# Side-chain variants of a minibinder against ThiS

The target was the thiamine biosynthesis protein ThiS from Actinomycetes.

Target sequence: MTLTVNGKAMQVLPGTTLQQLMVSLSATGRGSAAAVDGVVAPRSRWESLELRAGQQVEILTATQGG

Starting binder sequence: SPVDEDDIEEALEIMREFFPVNEREFRRLFREVVRDYGFNGRAVVRFLRALRRRNPGNIRGFRRQFRLFIEFLLPDLADEILRVVQ

Folding the sequences together gives this model.
Amino acid sequence: MTLTVNGKAMQVLPGTTLQQLMVSLSATGRGSAAAVDGVVAPRSRWESLELRAGQQVEILTATQGG
Amino acid sequence: SPVDEDDIEEALEIMREFFPVNEREFRRLFREVVRDYGFNGRAVVRFLRALRRRNPGNIRGFRRQFRLFIEFLLPDLADEILRVVQ
């Protein structure tokens, strides 16, 4: 299935959770935030939030200096 | 990453729609977030646009999402940022 992540198309397996997406992008550290279709997803919801085709995911993560 | 002034102005334009913003302090904090915390300014603007699009004219909805965003993304700066967008 296809998502939009930070404005770019991305293919993922059906049933992929937000947690799995964040892991694949190495964006699980402190200072990370994600929104799905404009709704900020608390970290406690990432494992249970199943992504759907066509959703727009915005991800921000801090690049910790070293 | 160098700070793009267009990103600052666009972020401020969005924020003014939903908060009474201290513009001088907002610009200073935006630069700090990009320069010192290593966030991409364009990505920050894109995130804010997504919150606005989900909350068209909905001041309380946007404010709620923005507070969550800041608390999760920048917990060390959250109190200062939320003071500036009082």
């Amino acid at each position: 299935m296809t998502l939009t992540v930070n404005g770019k198309a991305m293919q993922v397996l059906p049933g992929t959770t937000l947690q799995q997406l964040m892991v694949s992008l190495s964006a699980t550290g402190r200072g990370s935030a994600a929104a799905v279709d404009g709704v900020v997803a608390p970290r406690s919801r990432w494992e249970s939030l199943e992504l759907r085709a066509g959703q727009q995911v915005e991800i921000l993560t801090a690049t910790q200096g070293g | 990453s160098p700070v793009d002034e267009d990103d600052i102005e666009e972020a401020l334009e969005i924020m003014r729609e939903f908060f009474p913003v201290n513009e001088r302090e907002f610009r200073r904090l935006f630069r700090e977030v990009v320069r010192d915390y290593g966030f991409n300014g364009r990505a920050v603007v894109r995130f804010l646009r997504a919150l606005r699009r989900r909350n068209p004219g909905n001041i309380r909805g946007f404010r709620r999402q923005f507070r969550l965003f800041i608390e999760f993304l920048l917990p060390d700066l959250a109190d200062e940022i939320l003071r500036v967008v009082q």

Nothing was measured: all structures and binding outcomes here were computational predictions.

## 1. Leu73Val

In the starting design, the first parent, Leu73 on helix 4 touched target Ser32, Ala33 and Leu60. The variant bearing Leu73Val was predicted to bind about as well as the parent and was not kept. Valine reached only Ala33, and binder Arg46 lost contact with target Glu58, suggesting that the missing contacts mattered little.

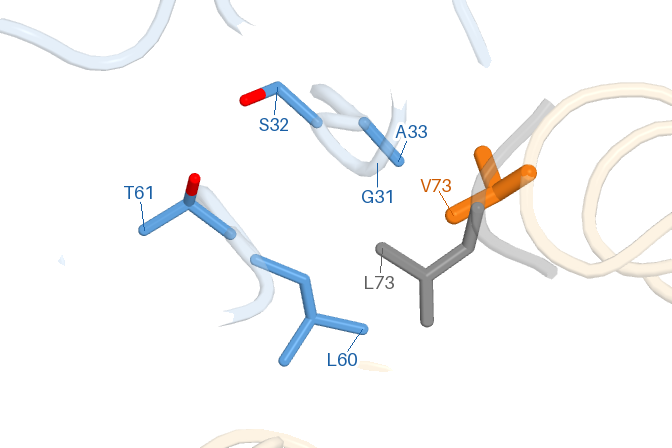
Leu73Val, with the old side chain gray, the new one orange, and target residues including Ser32, Ala33 and Leu60 blue. Only one of the repeated predictions is pictured each time, with dashes for its possible hydrogen bonds; some don't hold up in repeat predictions, and the text doesn't count them.

## 2. Arg46Glu

Binder Arg46, on helix 3, lay against target Asn6 and Glu58. For predicted binding, Arg46Glu was very harmful, so arginine stayed. The glutamate only grazed Glu58. Repulsion between the two acids may have added to the cost of losing arginine's contacts.

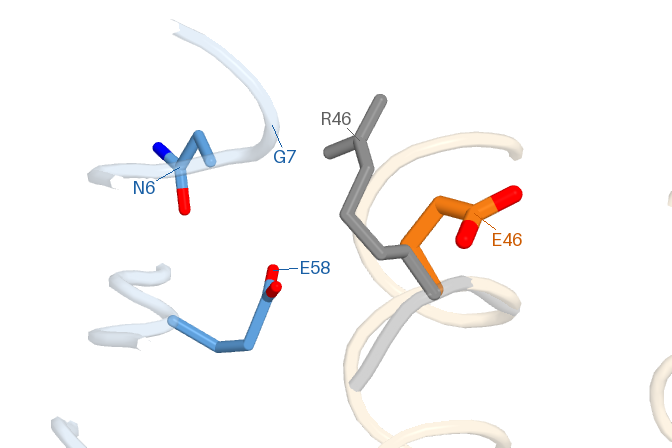
Arg46Glu with target Asn6, Gly7 and Glu58.

## 3. Arg54Glu

Further along helix 3, Arg54 rested on target loop residues Gly38 and Val39. Modelling Arg54Glu suggested far poorer binding, and the mutation was dropped. Glutamate touched Gly38 and Asp37 of the target, probably bringing its negative charge too close to that of the aspartate.

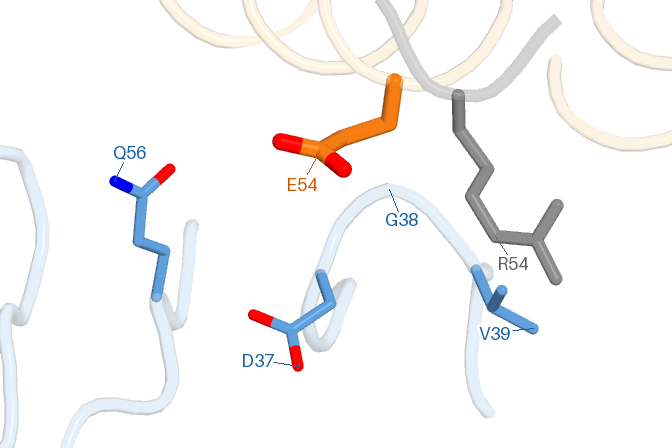
Arg54Glu with target Asp37, Gly38 and Val39.

## 4. Ala43Asn

Ala43, on helix 3, made only glancing contact with target Leu60. With Ala43Asn, predicted binding improved, and this variant became the parent. Asparagine brushed target Asn6, Ile59 and Leu60. Its amide may suit the polar surroundings of Asn6, but such light contacts did not clearly explain the gain.

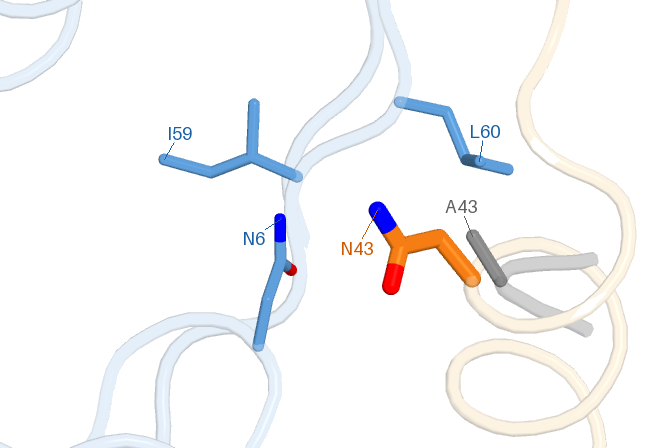
Ala43Asn with target Asn6, Ile59 and Leu60.

## 5. Arg46Lys

In the new parent, Arg46 leaned on target Asn6. The prediction for Arg46Lys was greatly reduced binding, so the parent stood. Lysine kept the positive charge and hydrogen-bonded to the Asn6 backbone. Since glutamate had also fared badly, this position probably depended on arginine's reach and broad, flat guanidinium group, beyond charge alone.

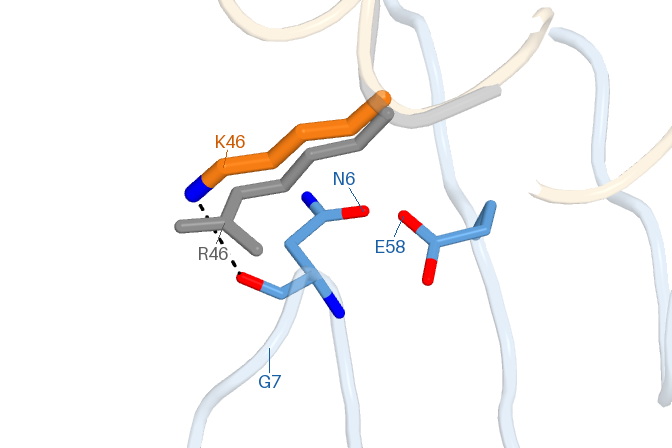
Arg46Lys with target Asn6, Gly7 and Glu58.

## 6. Leu68Trp

Leu68, on helix 4, met target Val40. The binder carrying Leu68Trp was expected to hold the target about as well as the parent and was set aside. Tryptophan touched the same valine, its large ring apparently finding no further useful surface.

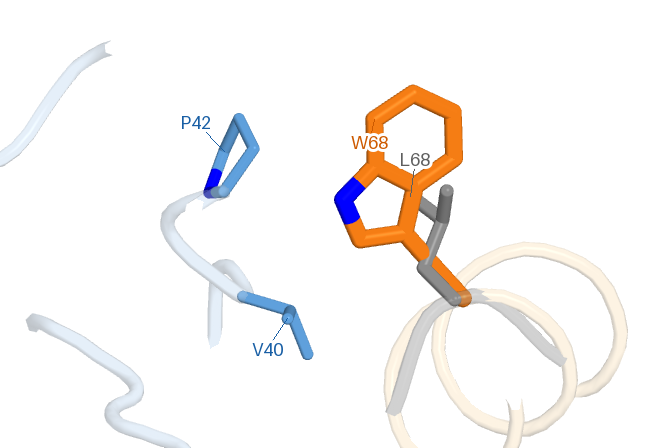
Leu68Trp with target Val40 and Pro42.

## 7. Phe69Leu

Next on helix 4, Phe69 sat against Leu60 in a target strand. Phe69Leu was beneficial for modelled binding and was carried forward. Leucine only skimmed target Ala33, Val40 and Leu60, and binder Phe47 lost its contact with Ala33. The contacts did not explain the improvement, though a smaller hydrophobic side chain may have eased crowding.

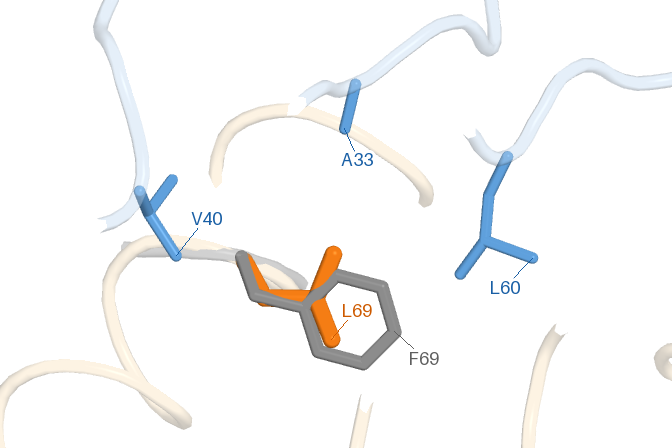
Phe69Leu with target Ala33, Val40 and Leu60.

## 8. Phe39Val

Phe39, in a binder loop, spanned target Gly31, Leu60, Thr61 and Ala62. The calculation for Phe39Val pointed to better binding, making this variant the parent.

Valine retained only Ala62, but its surroundings rearranged. Binder Gly38 lost its hydrogen bonding to target Thr63, while binder Tyr37 gained a backbone-to-backbone hydrogen bond to that residue. Binder Leu69 settled against target Leu60, and binder Leu73 exchanged target Gly31 for Thr61. Removing the ring plausibly let the loop and helix 4 seat better.

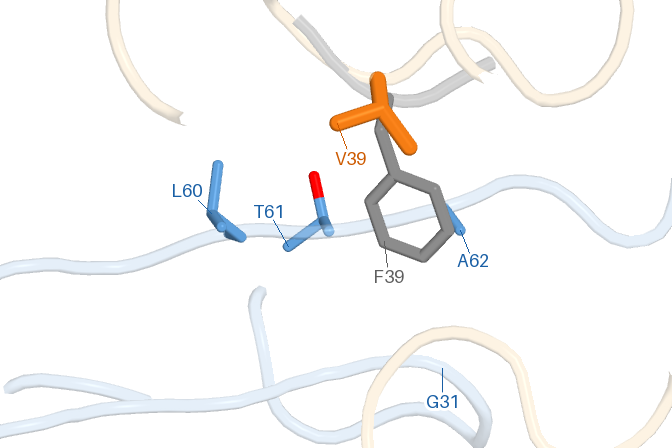
Phe39Val with target Gly31, Leu60, Thr61 and Ala62.

## 9. Val39Ile

The newly installed Val39 contacted target Ala62. With Val39Ile, predicted binding was essentially unchanged, and valine remained. Isoleucine, likewise hydrophobic and branched near the backbone, made the same contact, so its extra carbon seemed to add nothing.

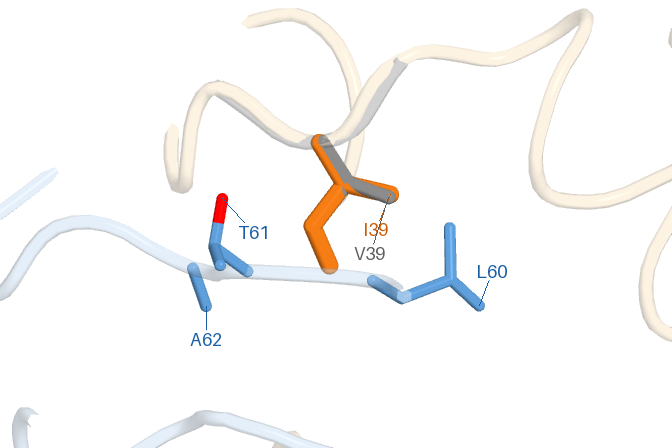
Val39Ile with target Leu60, Thr61 and Ala62.

## 10. Tyr37Phe

Tyr37, on helix 2, was linked to target Thr63 by backbone hydrogen bonding. Tyr37Phe was predicted to do little to binding and was not adopted. Phenylalanine preserved the bonding, consistent with an interaction that had no need of tyrosine's hydroxyl.

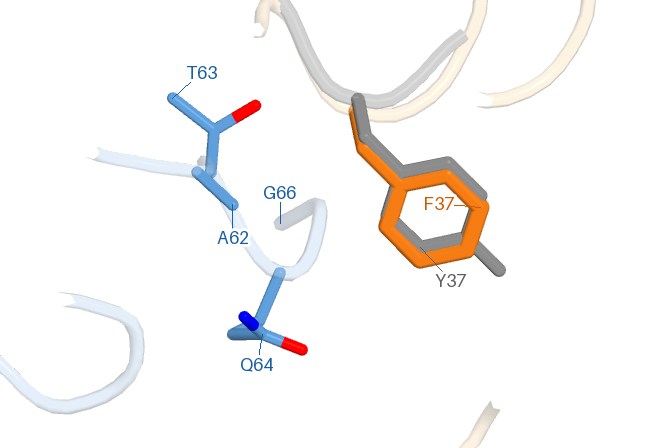
Tyr37Phe with target Ala62, Thr63 and Gln64.

## 11. Leu68Ile

Binder Leu68 still rested on target Val40. In the model, the Leu68Ile variant bound about as well as the parent, which was retained. Isoleucine kept that contact, while binder Gln65 gained target Val39 and binder Phe72 traded target Val40 for Arg43. As with tryptophan, any of these hydrophobic shapes seemed sufficient to cover Val40.

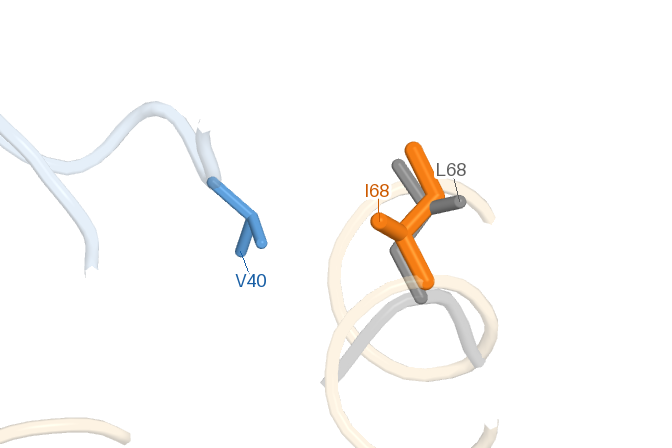
Leu68Ile with target Val40.

## 12. Leu73Lys

Binder Leu73 now lay along target Leu60, Thr61 and Ala62. Leu73Lys was harmful to predicted binding and was discarded. Lysine touched target Ala33 instead. Binder Arg46 also lost contact with target Gly7, and the salt bridge from binder Asp76 to target Arg30 disappeared. Valine had been tolerated in an earlier parent while touching only Ala33, so the likelier problem was a charge on a largely nonpolar patch, perhaps compounded by the lost bridge.

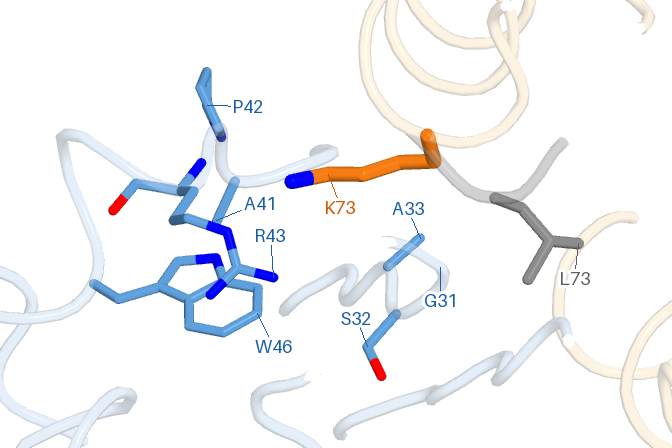
Leu73Lys with target Gly31, Ser32, Ala33, Pro42 and Arg43.

## 13. Arg54Tyr

Binder Arg54 hydrogen-bonded to the backbone of target Asp37 and touched Gly38 and Val39 in the same loop. Modelling Arg54Tyr suggested similar binding, and arginine stayed. Tyrosine hydrogen-bonded to Asp37 and lay against it and Gly38, while binder Gln65 picked up target Val39. Set beside the glutamate result, this implied that a hydrogen-bond donor suited the site, even without positive charge.

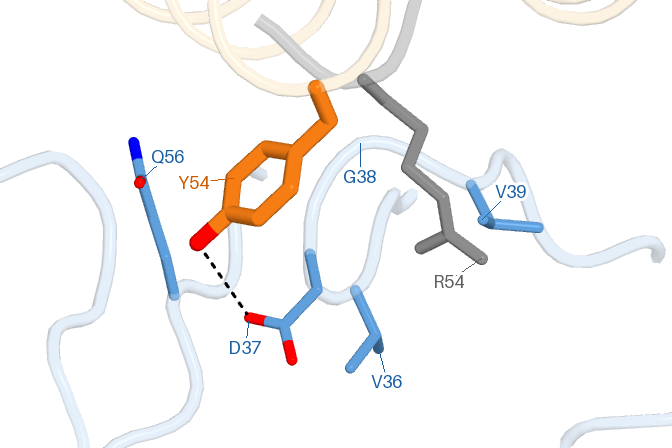
Arg54Tyr with target Asp37, Gly38 and Val39.

## 14. Phe72Tyr

Phe72, on helix 4, covered target Ala33, Val40 and Pro42. With Phe72Tyr, computed binding was about level with the parent, and the mutation was not kept. Tyrosine covered the same residues, suggesting that the shared ring made the contacts and the hydroxyl mattered little.

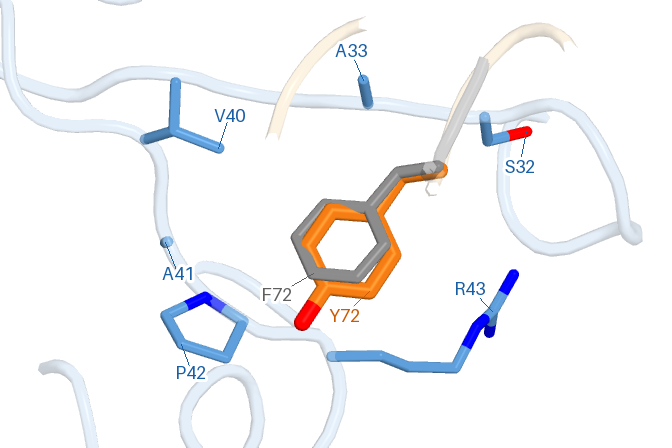
Phe72Tyr with target Ala33, Val40 and Pro42.

## 15. Leu73Phe

Binder Leu73 contacted target Leu60, Thr61 and Ala62. The prediction for Leu73Phe was no appreciable change in binding, so leucine remained. Phenylalanine kept these partners, although binder Phe72 lost target Val40. The site appeared to accept hydrophobic side chains of different sizes.

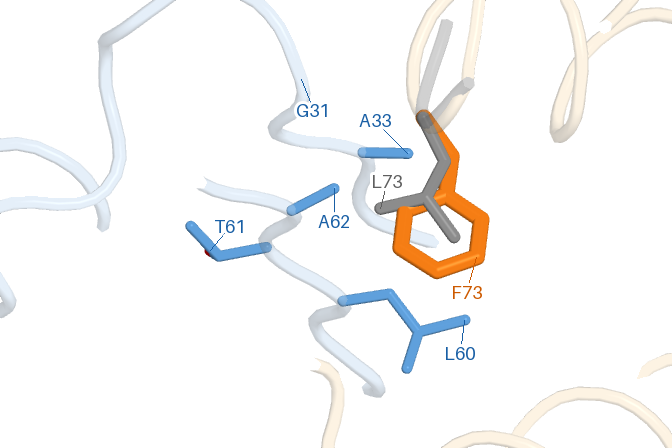
Leu73Phe with target Leu60, Thr61 and Ala62.

## 16. Phe72Leu

The ring of binder Phe72 lay across target Ala33, Val40 and Pro42. The binder bearing Phe72Leu was predicted to stick about as well as the parent and was not carried forward. Leucine reached only Ala33, and binder Arg46 lost target Gly7. The ring's wider coverage was apparently dispensable.

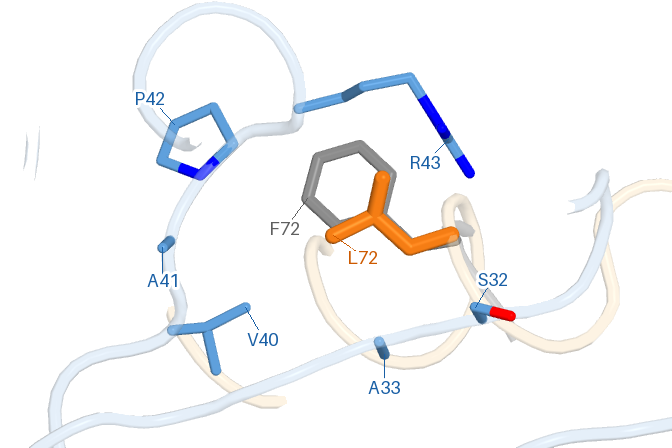
Phe72Leu with target Ala33, Val40 and Pro42.

## 17. Phe47Trp

Phe47, on helix 3, sat among target strand residues Ala34, Ala35, Glu58 and Leu60, and loop residue Val40. Phe47Trp hurt predicted binding, so phenylalanine stayed. Tryptophan kept those contacts and added target Ala33 and Ile59, but binder Asp76 lost its salt bridge to target Arg30. The larger ring may have overfilled the site and shifted the binder, outweighing the added contact.

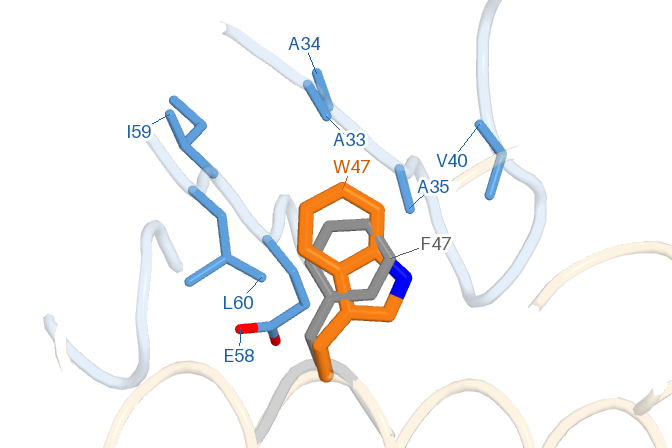
Phe47Trp with target Ala33, Ala34, Ala35, Val40, Glu58, Ile59 and Leu60.

## 18. Asp36Gln

Asp36, on helix 2, lightly brushed target Thr63 and Gly65. Modelling Asp36Gln indicated much the same binding, and the parent stood. Glutamine only grazed target Thr63 and Gly66, so this position was probably too peripheral for the loss of charge to matter.

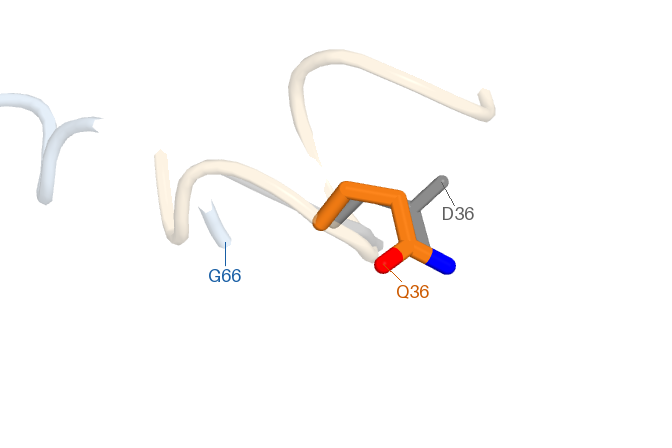
Asp36Gln with target Gly66.

## The resulting design

The best design was variant 8, carrying Phe39Val/Ala43Asn/Phe69Leu. It was predicted to bind far better than the starting design, with a confidently modelled interface.

Final binder sequence: SPVDEDDIEEALEIMREFFPVNEREFRRLFREVVRDYGVNGRNVVRFLRALRRRNPGNIRGFRRQFRLLIEFLLPDLADEILRVVQ

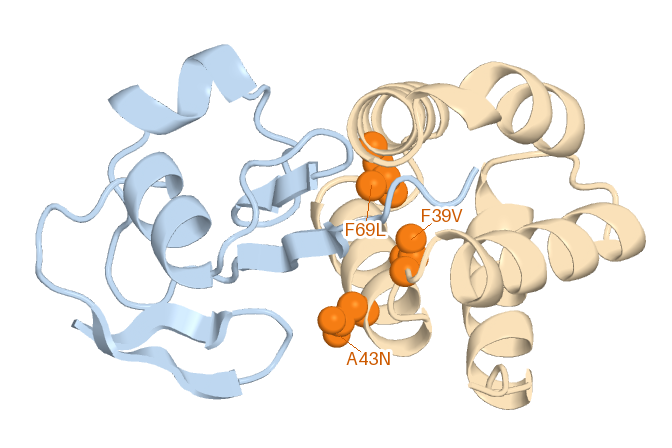
The whole final complex, with the target pale blue, the binder pale orange and the Phe39Val/Ala43Asn/Phe69Leu side chains as orange spheres.

## What ThiS wants from a binder

The predictions favored a hydrophobic face on binder helices 3 and 4, covering target Ala33 to Ala35, Val40 and Leu60 without excess bulk. At its center, binder position 47 preferred phenylalanine to tryptophan, and position 69 preferred leucine to phenylalanine. Loop position 39 favored valine or isoleucine, beside the backbone link from position 37 to target Thr63. Binder positions 68, 72 and 73 accepted every aliphatic or aromatic replacement tried.

Among the binder's polar residues, the predictions favored asparagine over alanine at 43 and strongly favored arginine at 46, both near target Asn6. Position 54 accepted arginine or tyrosine, each able to donate a hydrogen bond to target Asp37. The salt bridge from binder Asp76 to target Arg30 may be worth preserving, though no variant isolated it.

The choices to avoid, by these predictions, were glutamate or lysine at 46, glutamate at 54, lysine at 73, tryptophan at 47, and phenylalanine at 39 or 69.